# Designing a nanobody against a DUF4160 domain-containing protein

The target is a DUF4160 domain-containing protein from Longimicrobium.

Target sequence: MPVVLREDGWKFVIYPNDHPPPHVHVRRAGGIRVKVLLPHSGESVRIVWFRDGPPLEAARAGLLVEKHADVLLAAWERIHGLP

Starting nanobody, numbered sequentially along the chain: QVQLVESGGGPVEAGGSLRLSCAASGRNISSYAMAWFRQAPGKEREFLSVLFPGRDSASIADSVKGRFTMSRDPAKITVYLQMNGLKPEDTAVYYCAAIGISYSSSSGNPDAGVDWGQGTQVTVSS

A model of the two together, with the target as the first chain:
């Protein structure tokens, strides 16, 4: 599992075969999985979907993505070969 | 922490529109995730939308996508839920929530760091 960041039991995953727009998969021990768009081209963080957990946990995943947006965008670009 | 007051609910006929407001008590909410939920009688609280800091684009639940939109005023004191094409199934108490980063990963409490409003009733008649 290509984990690019860990914080407080959260794992942030960017798959090499995923397609634009830039996004991250966020997981927590105990089951929640969240797909979150990364901020790019004037767009803010946005939850695409979540499963196996409550909506408040998904919102917290989104806040953590916003906190780490620059690191996560750099990881997306590195993994997908962008300049 | 943040005191939230919802308003704008009430009776409405099917097909109608309402705009709900959620005002923070003079505090700037720019660092919070702001969310709307609803709870129909006998059902669990349902997530509707969340707006993260920094931008005006909200995440909208599939069940209301295309009918509901969420926005924030420029002063970042008030958030809105615009509800169009209302159906009897939308009848519920609508709640606003402010979600801060103060939640610790070691906490098992899902409501930790969340401030809830008291809710506003929306009743959609056939």
């Amino acid at each position: 599992m290509p984990v690019v960041l860990r914080e407080d039991g959260w794992k942030f995953v960017i798959y090499p075969n995923d397609h634009p727009p830039p996004h991250v998969h966020v997981r927590r021990a105990g089951g929640i999985r969240v797909k979150v768009l990364l901020p790019h081209s004037g767009e803010s963080v946005r939850i695409v979907w979540f499963r196996d957990g409550p909506p408040l946990e998904a919102a917290r995943a989104g806040l953590l993505v916003e906190k780490h947006a620059d690191v996560l965008l750099a990881a997306w670009e590195r993994i997908h070969g962008l300049p | 922490q943040v005191q939230l007051v919802e308003s704008g609910g009430g009776p409405v006929e099917a097909g109608g529109s309402l705009r709900l407001s959620c005002a923070a008590s003079g505090r700037n909410i720019s660092s919070y995730a702001m969310a709307w939920f609803r709870q129909a009688p006998g059902k669990e609280r349902e997530f509707l939308s969340v707006l993260f800091p920094g931008r005006d684009s909200a995440s909208i639940a599939d069940s209301v996508k295309g009918r509901f939109t969420m926005s924030r005023d420029p002063a970042k004191i008030t958030v809105y839920l615009q509800m169009n094409g209302l159906k009897p199934e939308d009848t519920a108490v609508y709640y606003c929530a402010a979600i801060g980063i103060s939640y610790s990963s070691s906490s098992g409490n899902p409501d930790a760091g969340v401030d809830w409003g008291q809710g506003t009733q929306v009743t959609v008649s056939s």

All structures and binding changes described here are computed predictions, not experimental observations.

## CDR3 and the target's helical surface

Q: Trial 1 makes the CDR3 substitution p.Ile99Leu in the starting design, our initial reference. What happens?

A: Predicted binding is reduced. Ile99 rests against the target's Leu56, whereas the variant cannot be placed reliably. Leucine is equally hydrophobic but branches farther from the backbone, so shape may matter here.

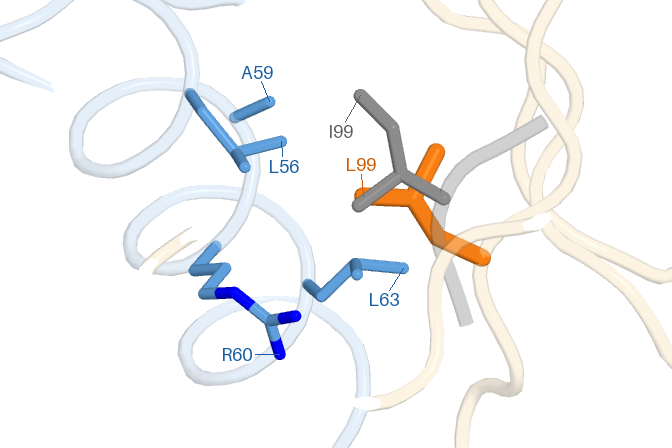
The p.Ile99Leu site near target Leu56, with the old side chain gray, the new one orange and target residues blue. Each close-up shows one of several predicted models, with close polar atoms joined by dashes; some don't hold up in repeat predictions, and the text doesn't count them.

Q: How does trial 2, p.Tyr103Leu/p.Pro110Ser in CDR3, fare?

A: The predicted effect is negative. Tyr103 hydrogen-bonds to target Glu57 and lies against it and Arg60, while Pro110's backbone hydrogen-bonds to Arg60. The variant's position is uncertain. Leucine lacks the hydroxyl and serine may loosen the loop, but their effects cannot be separated.

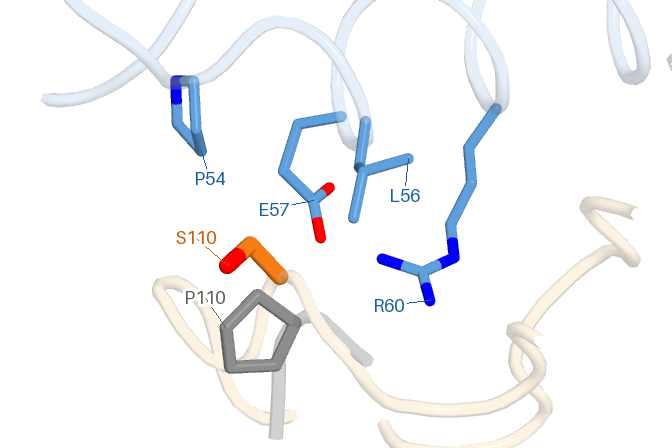
The p.Pro110Ser site with target Leu56, Glu57 and Arg60.

## CDR2 and CDR3 together

Q: Trial 3 pairs a CDR2 and a CDR3 substitution, p.Phe52Tyr/p.Pro110Glu. What follows?

A: The modelled interaction gets much weaker, with no dependable binding arrangement. In the reference, Phe52 nestles among target Val45, Ile47, Ala59, Gly62 and Leu63. A hydroxyl could be awkward in that nonpolar setting, though losing the rigid proline beside target Arg60 could also contribute.

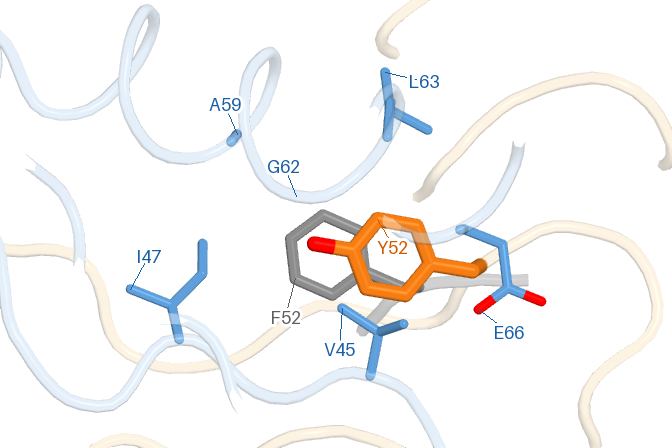
The p.Phe52Tyr site among target Val45, Ile47, Ala59, Gly62 and Leu63.

Q: What does p.Arg55Ile/p.Ser57Asn/p.Ser106Thr/p.Ala112Lys do in trial 4?

A: Predicted affinity decreases. In CDR2, Arg55 and Ser57 hydrogen-bond to the target's Gly42 backbone and Glu43, respectively. In CDR3, Ser106 grazes target Arg28 and Ala112's backbone bonds to Arg60. The new contacts are unresolved. Removing a positive charge near Glu43 and adding one near Arg60 are both plausible costs.

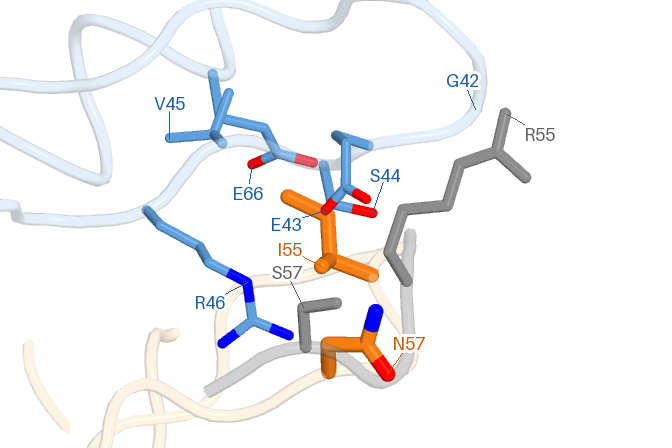
The p.Arg55Ile/p.Ser57Asn sites beside target Gly42, Glu43 and Ser44.

Q: And trial 5, p.Arg55Ser/p.Ser59Asp/p.Gly100Tyr/p.Ala112Tyr, across the same loops?

A: The modelled interface deteriorates sharply, and no trustworthy pose emerges. Besides changing Arg55 and Ala112, this replaces Ser59, which hydrogen-bonds to the target's Ile47 backbone, and Gly100, which brushes Leu63. A charge beside Ile47 or crowding by the tyrosines might be responsible.

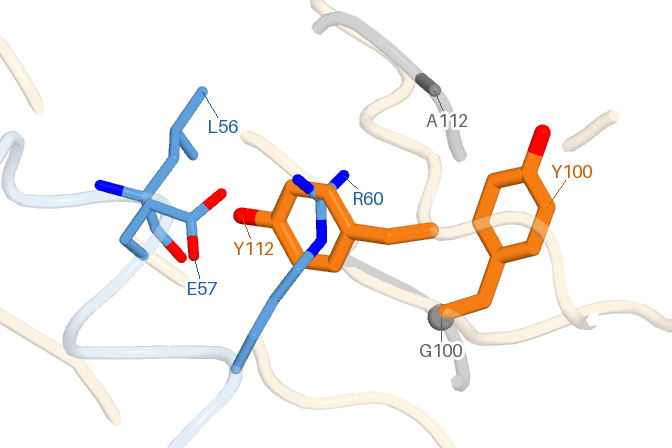
The p.Gly100Tyr/p.Ala112Tyr variant overlaid on the earlier pose, with target Leu56, Glu57 and Arg60.

## Around the target's Arg28, Arg60 and Leu63

Q: Trial 6 adds a methyl group in CDR3 with p.Ser107Thr. Does it matter?

A: Predicted binding is essentially unchanged, so the reference stays. Ser107 has no consistent partner, and threonine only skims target Arg28. Elsewhere, binder Ile101 gains contact with target Leu64 while binder Arg55 loses it with Glu43. Position 107 appears peripheral.

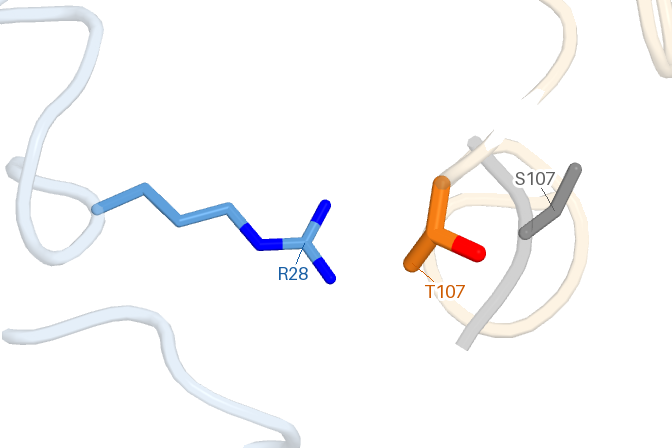
The p.Ser107Thr site near target Arg28.

Q: What comes of trial 7, p.Ser59Thr/p.Ile101Leu, in CDR2 and CDR3?

A: Predicted affinity increases, and this becomes the reference. Thr59 keeps serine's packing and hydrogen bond with target Ile47. Leu101 reaches both target Leu63 and Leu64, where isoleucine touched only Leu63. Broader hydrophobic coverage may help, although neither substitution is tested alone.

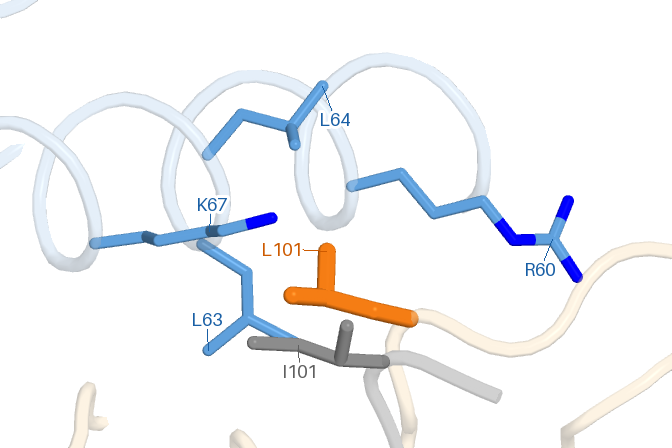
The p.Ile101Leu site with target Arg60, Leu63, Leu64 and Lys67.

Q: Trial 8 puts phenylalanine into both loops with p.Pro53Phe/p.Tyr103Phe. What results?

A: The predicted effect is strongly negative. Phe103 still leans on target Arg60, but Phe53 gives up proline's contact with Leu63 and scarcely reaches Glu66. Binder Ser57 loses its backbone hydrogen bond to target Ser44, while binder Arg55 gains a salt bridge to Glu66. This suggests, without proving, a disturbed CDR2.

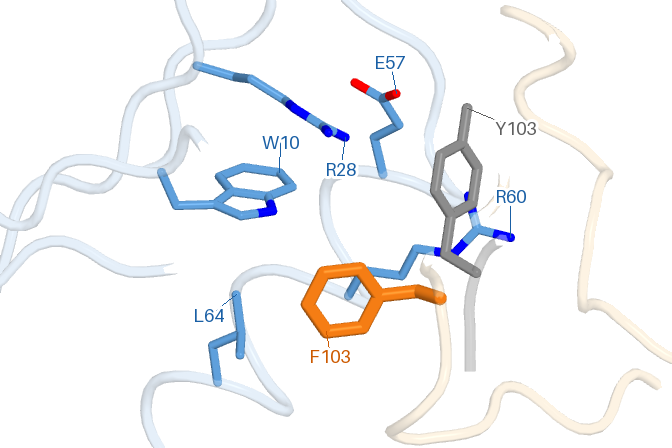
The p.Tyr103Phe site with target Glu57, Arg60 and Leu64.

Q: What does p.Phe52Tyr do on its own in trial 9?

A: Predicted binding is greatly reduced. Phenylalanine's cluster of contacts, from target Val45 and Ile47 to Leu63, gives way to an unsettled complex. The likely problem is a hydroxyl lacking room or a partner where the ring sits. This substitution could by itself account for trial 3.

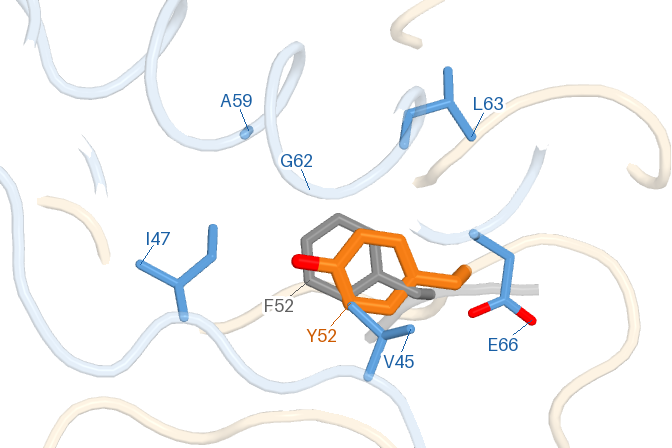
The p.Phe52Tyr site with target Val45, Ile47, Ala59, Leu63 and Glu66.

Q: Trial 10 removes a CDR3 ring with p.Tyr103Ser. What is the effect?

A: The modelled interaction stays about as strong, and the reference keeps tyrosine. Packing against target Arg60 is exchanged for a hydrogen bond to the same residue. One contact may offset the other, so the ring seems dispensable.

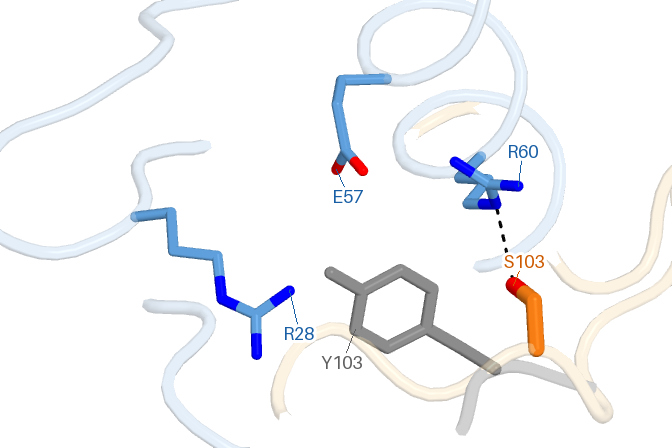
The p.Tyr103Ser site with target Arg28, Glu57 and Arg60.

## The three loops and the target's Val45–Leu63 surface

Q: Trial 11 spans all three CDRs with p.Ala33Val/p.Arg55Met/p.Thr59Ser/p.Pro110Ser. How does it compare?

A: Predicted affinity falls steeply, and the variant's placement is unclear. In the reference, Ala33 lightly touches target Leu63, Arg55 lies against Ser44, Thr59 bonds to Ile47 and Pro110 to Arg60. Added bulk, lost charge and a looser loop are all candidates, with none isolated.

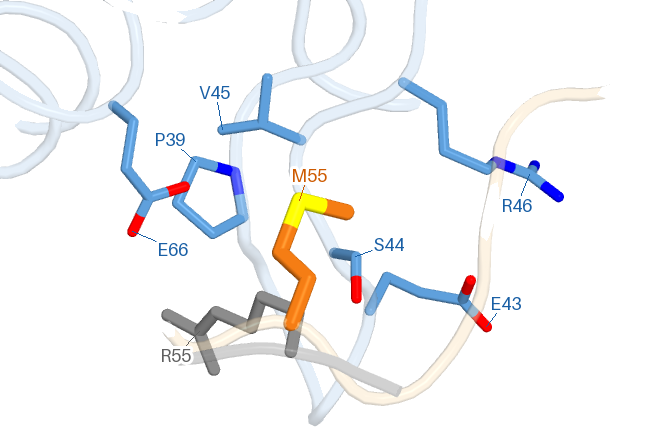
The p.Arg55Met site in the variant overlaid on the earlier pose, with target Glu43, Ser44 and Glu66.

Q: What happens when trial 12 removes a CDR2 side chain with p.Phe52Gly?

A: The modelled interface improves, giving a new reference. Glycine retains only a faint touch on target Leu63, and the nanobody shifts. Its framework Phe47 now meets target Ile47 and Ala59, and its Val50 also meets Ala59. Binder Pro53 leaves Leu63, and Ser57 and Thr59 lose their hydrogen bonds to target Ser44 and Ile47. Despite its many contacts, the ring may have obstructed a more favorable fit.

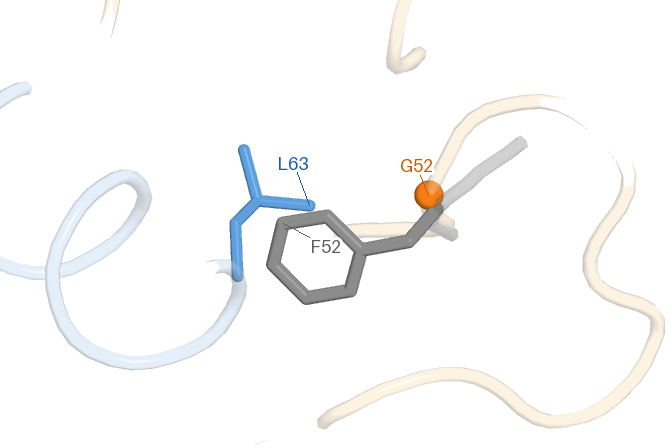
The p.Phe52Gly site near target Leu63, with the old binder overlaid on the new pose.

Q: Trial 13 introduces charges in CDR1 and CDR3 through p.Ala33Asp/p.Ser105Arg. What follows?

A: The modelled interaction weakens greatly. Asp33 sits against target Leu63 as alanine did, probably at the cost of shielding a charge from water. Arg105, like serine, hardly reaches target Asp8 and forms no salt bridge. Binder Tyr103 trades its Leu63 contact for a hydrogen bond to target Glu57.

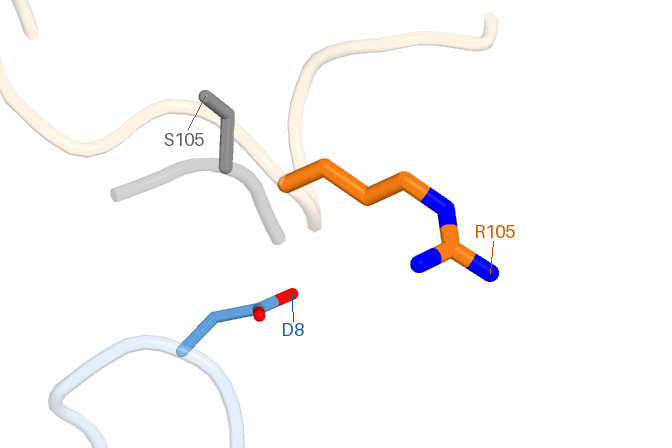
The p.Ser105Arg site near target Asp8.

Q: How does trial 14, p.Ala58Tyr/p.Tyr103Ala/p.Pro110Asn/p.Val114Trp, turn out?

A: Predicted binding is markedly reduced. In CDR2, Tyr58 loses alanine's backbone hydrogen bond to target Ser44. In CDR3, Ala103 loses most of tyrosine's packing on Arg60 and Leu63, and both Asn110 and the unchanged Ala112 lose backbone bonds to Arg60. Trp114 still contacts target Leu56 and binder Thr59 gains Gly62, apparently too little to compensate.

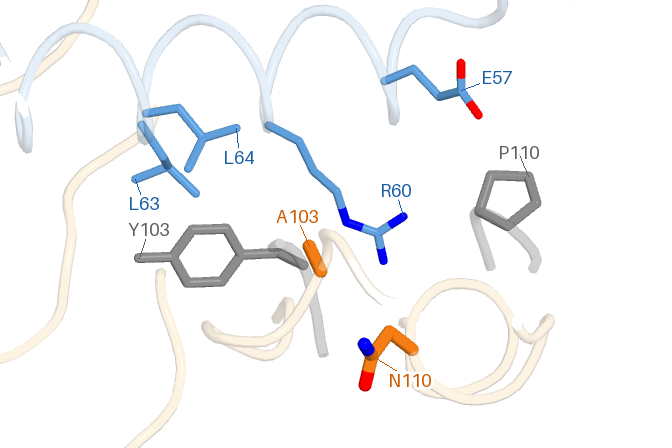
The p.Tyr103Ala/p.Pro110Asn sites with target Glu57, Arg60 and Leu63.

## The polar rim

Q: Trial 15 makes p.Gly52Asn/p.Gly100Asp/p.Ser106Asp/p.Ser107Thr in CDR2 and CDR3. What is the outcome?

A: The predicted effect is positive, and all four substitutions enter the reference. Asn52 packs against target Leu63 and hydrogen-bonds to its backbone and to Glu66. Asp106 turns a glancing contact with target Arg28 into a salt bridge. Positions 100 and 107 still lack steady partners. Binder Thr59 gains packing and a hydrogen bond at target Gly62, while Tyr103 leaves Arg60 and Leu63. The new polar pairings plausibly explain the gain, but their shares are unknown.

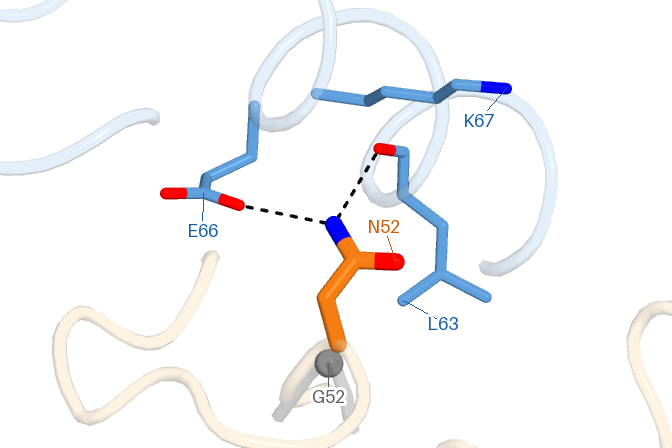
The p.Gly52Asn site with target Leu63, Glu66 and Lys67.

Q: What do the larger side chains of trial 16, p.Ala58His/p.Tyr103Trp, bring?

A: Predicted affinity decreases, so neither is kept. His58 preserves the backbone hydrogen bond to target Ser44, and Trp103, like tyrosine, has no lasting target contact. The framework's Lys65 loses its salt bridge to target Glu43, which may contribute, but the contacts at the substituted positions do not explain the decline.

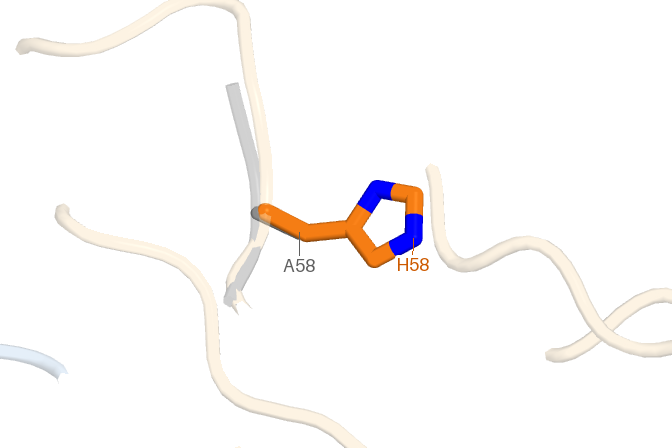
The p.Ala58His site, with no target residue near enough to be drawn.

## The interface as a whole

The best design comes from trial 15 and carries p.Phe52Asn/p.Ser59Thr/p.Gly100Asp/p.Ile101Leu/p.Ser106Asp/p.Ser107Thr. Its predicted binding is far stronger than the starting design's, and its interface is modelled with confidence.

Final sequence: QVQLVESGGGPVEAGGSLRLSCAASGRNISSYAMAWFRQAPGKEREFLSVLNPGRDSATIADSVKGRFTMSRDPAKITVYLQMNGLKPEDTAVYYCAAIDLSYSSDTGNPDAGVDWGQGTQVTVSS

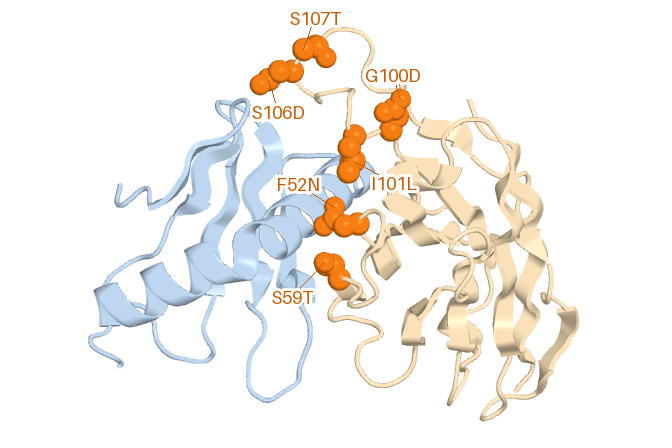
The final complex, with the target pale blue, the binder pale orange and side chains differing from the start as orange spheres.

The predictions favor a hydrophobic core over the target's Ile47, Pro55, Leu56, Ala59 and Leu63. The binder supplies it through aromatic Phe37 and Phe47, small Ala33, and branched Val50, Ile99 and Val114. At position 52 they favor a smaller residue than phenylalanine: glycine allows the shifted fit, and asparagine adds hydrogen bonds within it.

Around this core, they favor matched polar groups. Binder Ala58, Ile60 and Asp62 make backbone hydrogen bonds along target Ser44 to Ile47, Thr59 bonds to Gly62, and Ser105 to Arg28. Acidic Asp62 and Asp106 pair with the target's Arg46 and Arg28, while basic Arg55 and Lys65 pair with its Glu66 and Glu43.

The clearest substitutions to avoid, each tested alone in the earlier pose, are tyrosine at 52 and leucine at 99. A charge at 33, bulk at 53 or 58, and replacement of Arg55 or Pro110 also warrant caution, although they appear only in combinations with weaker predicted binding.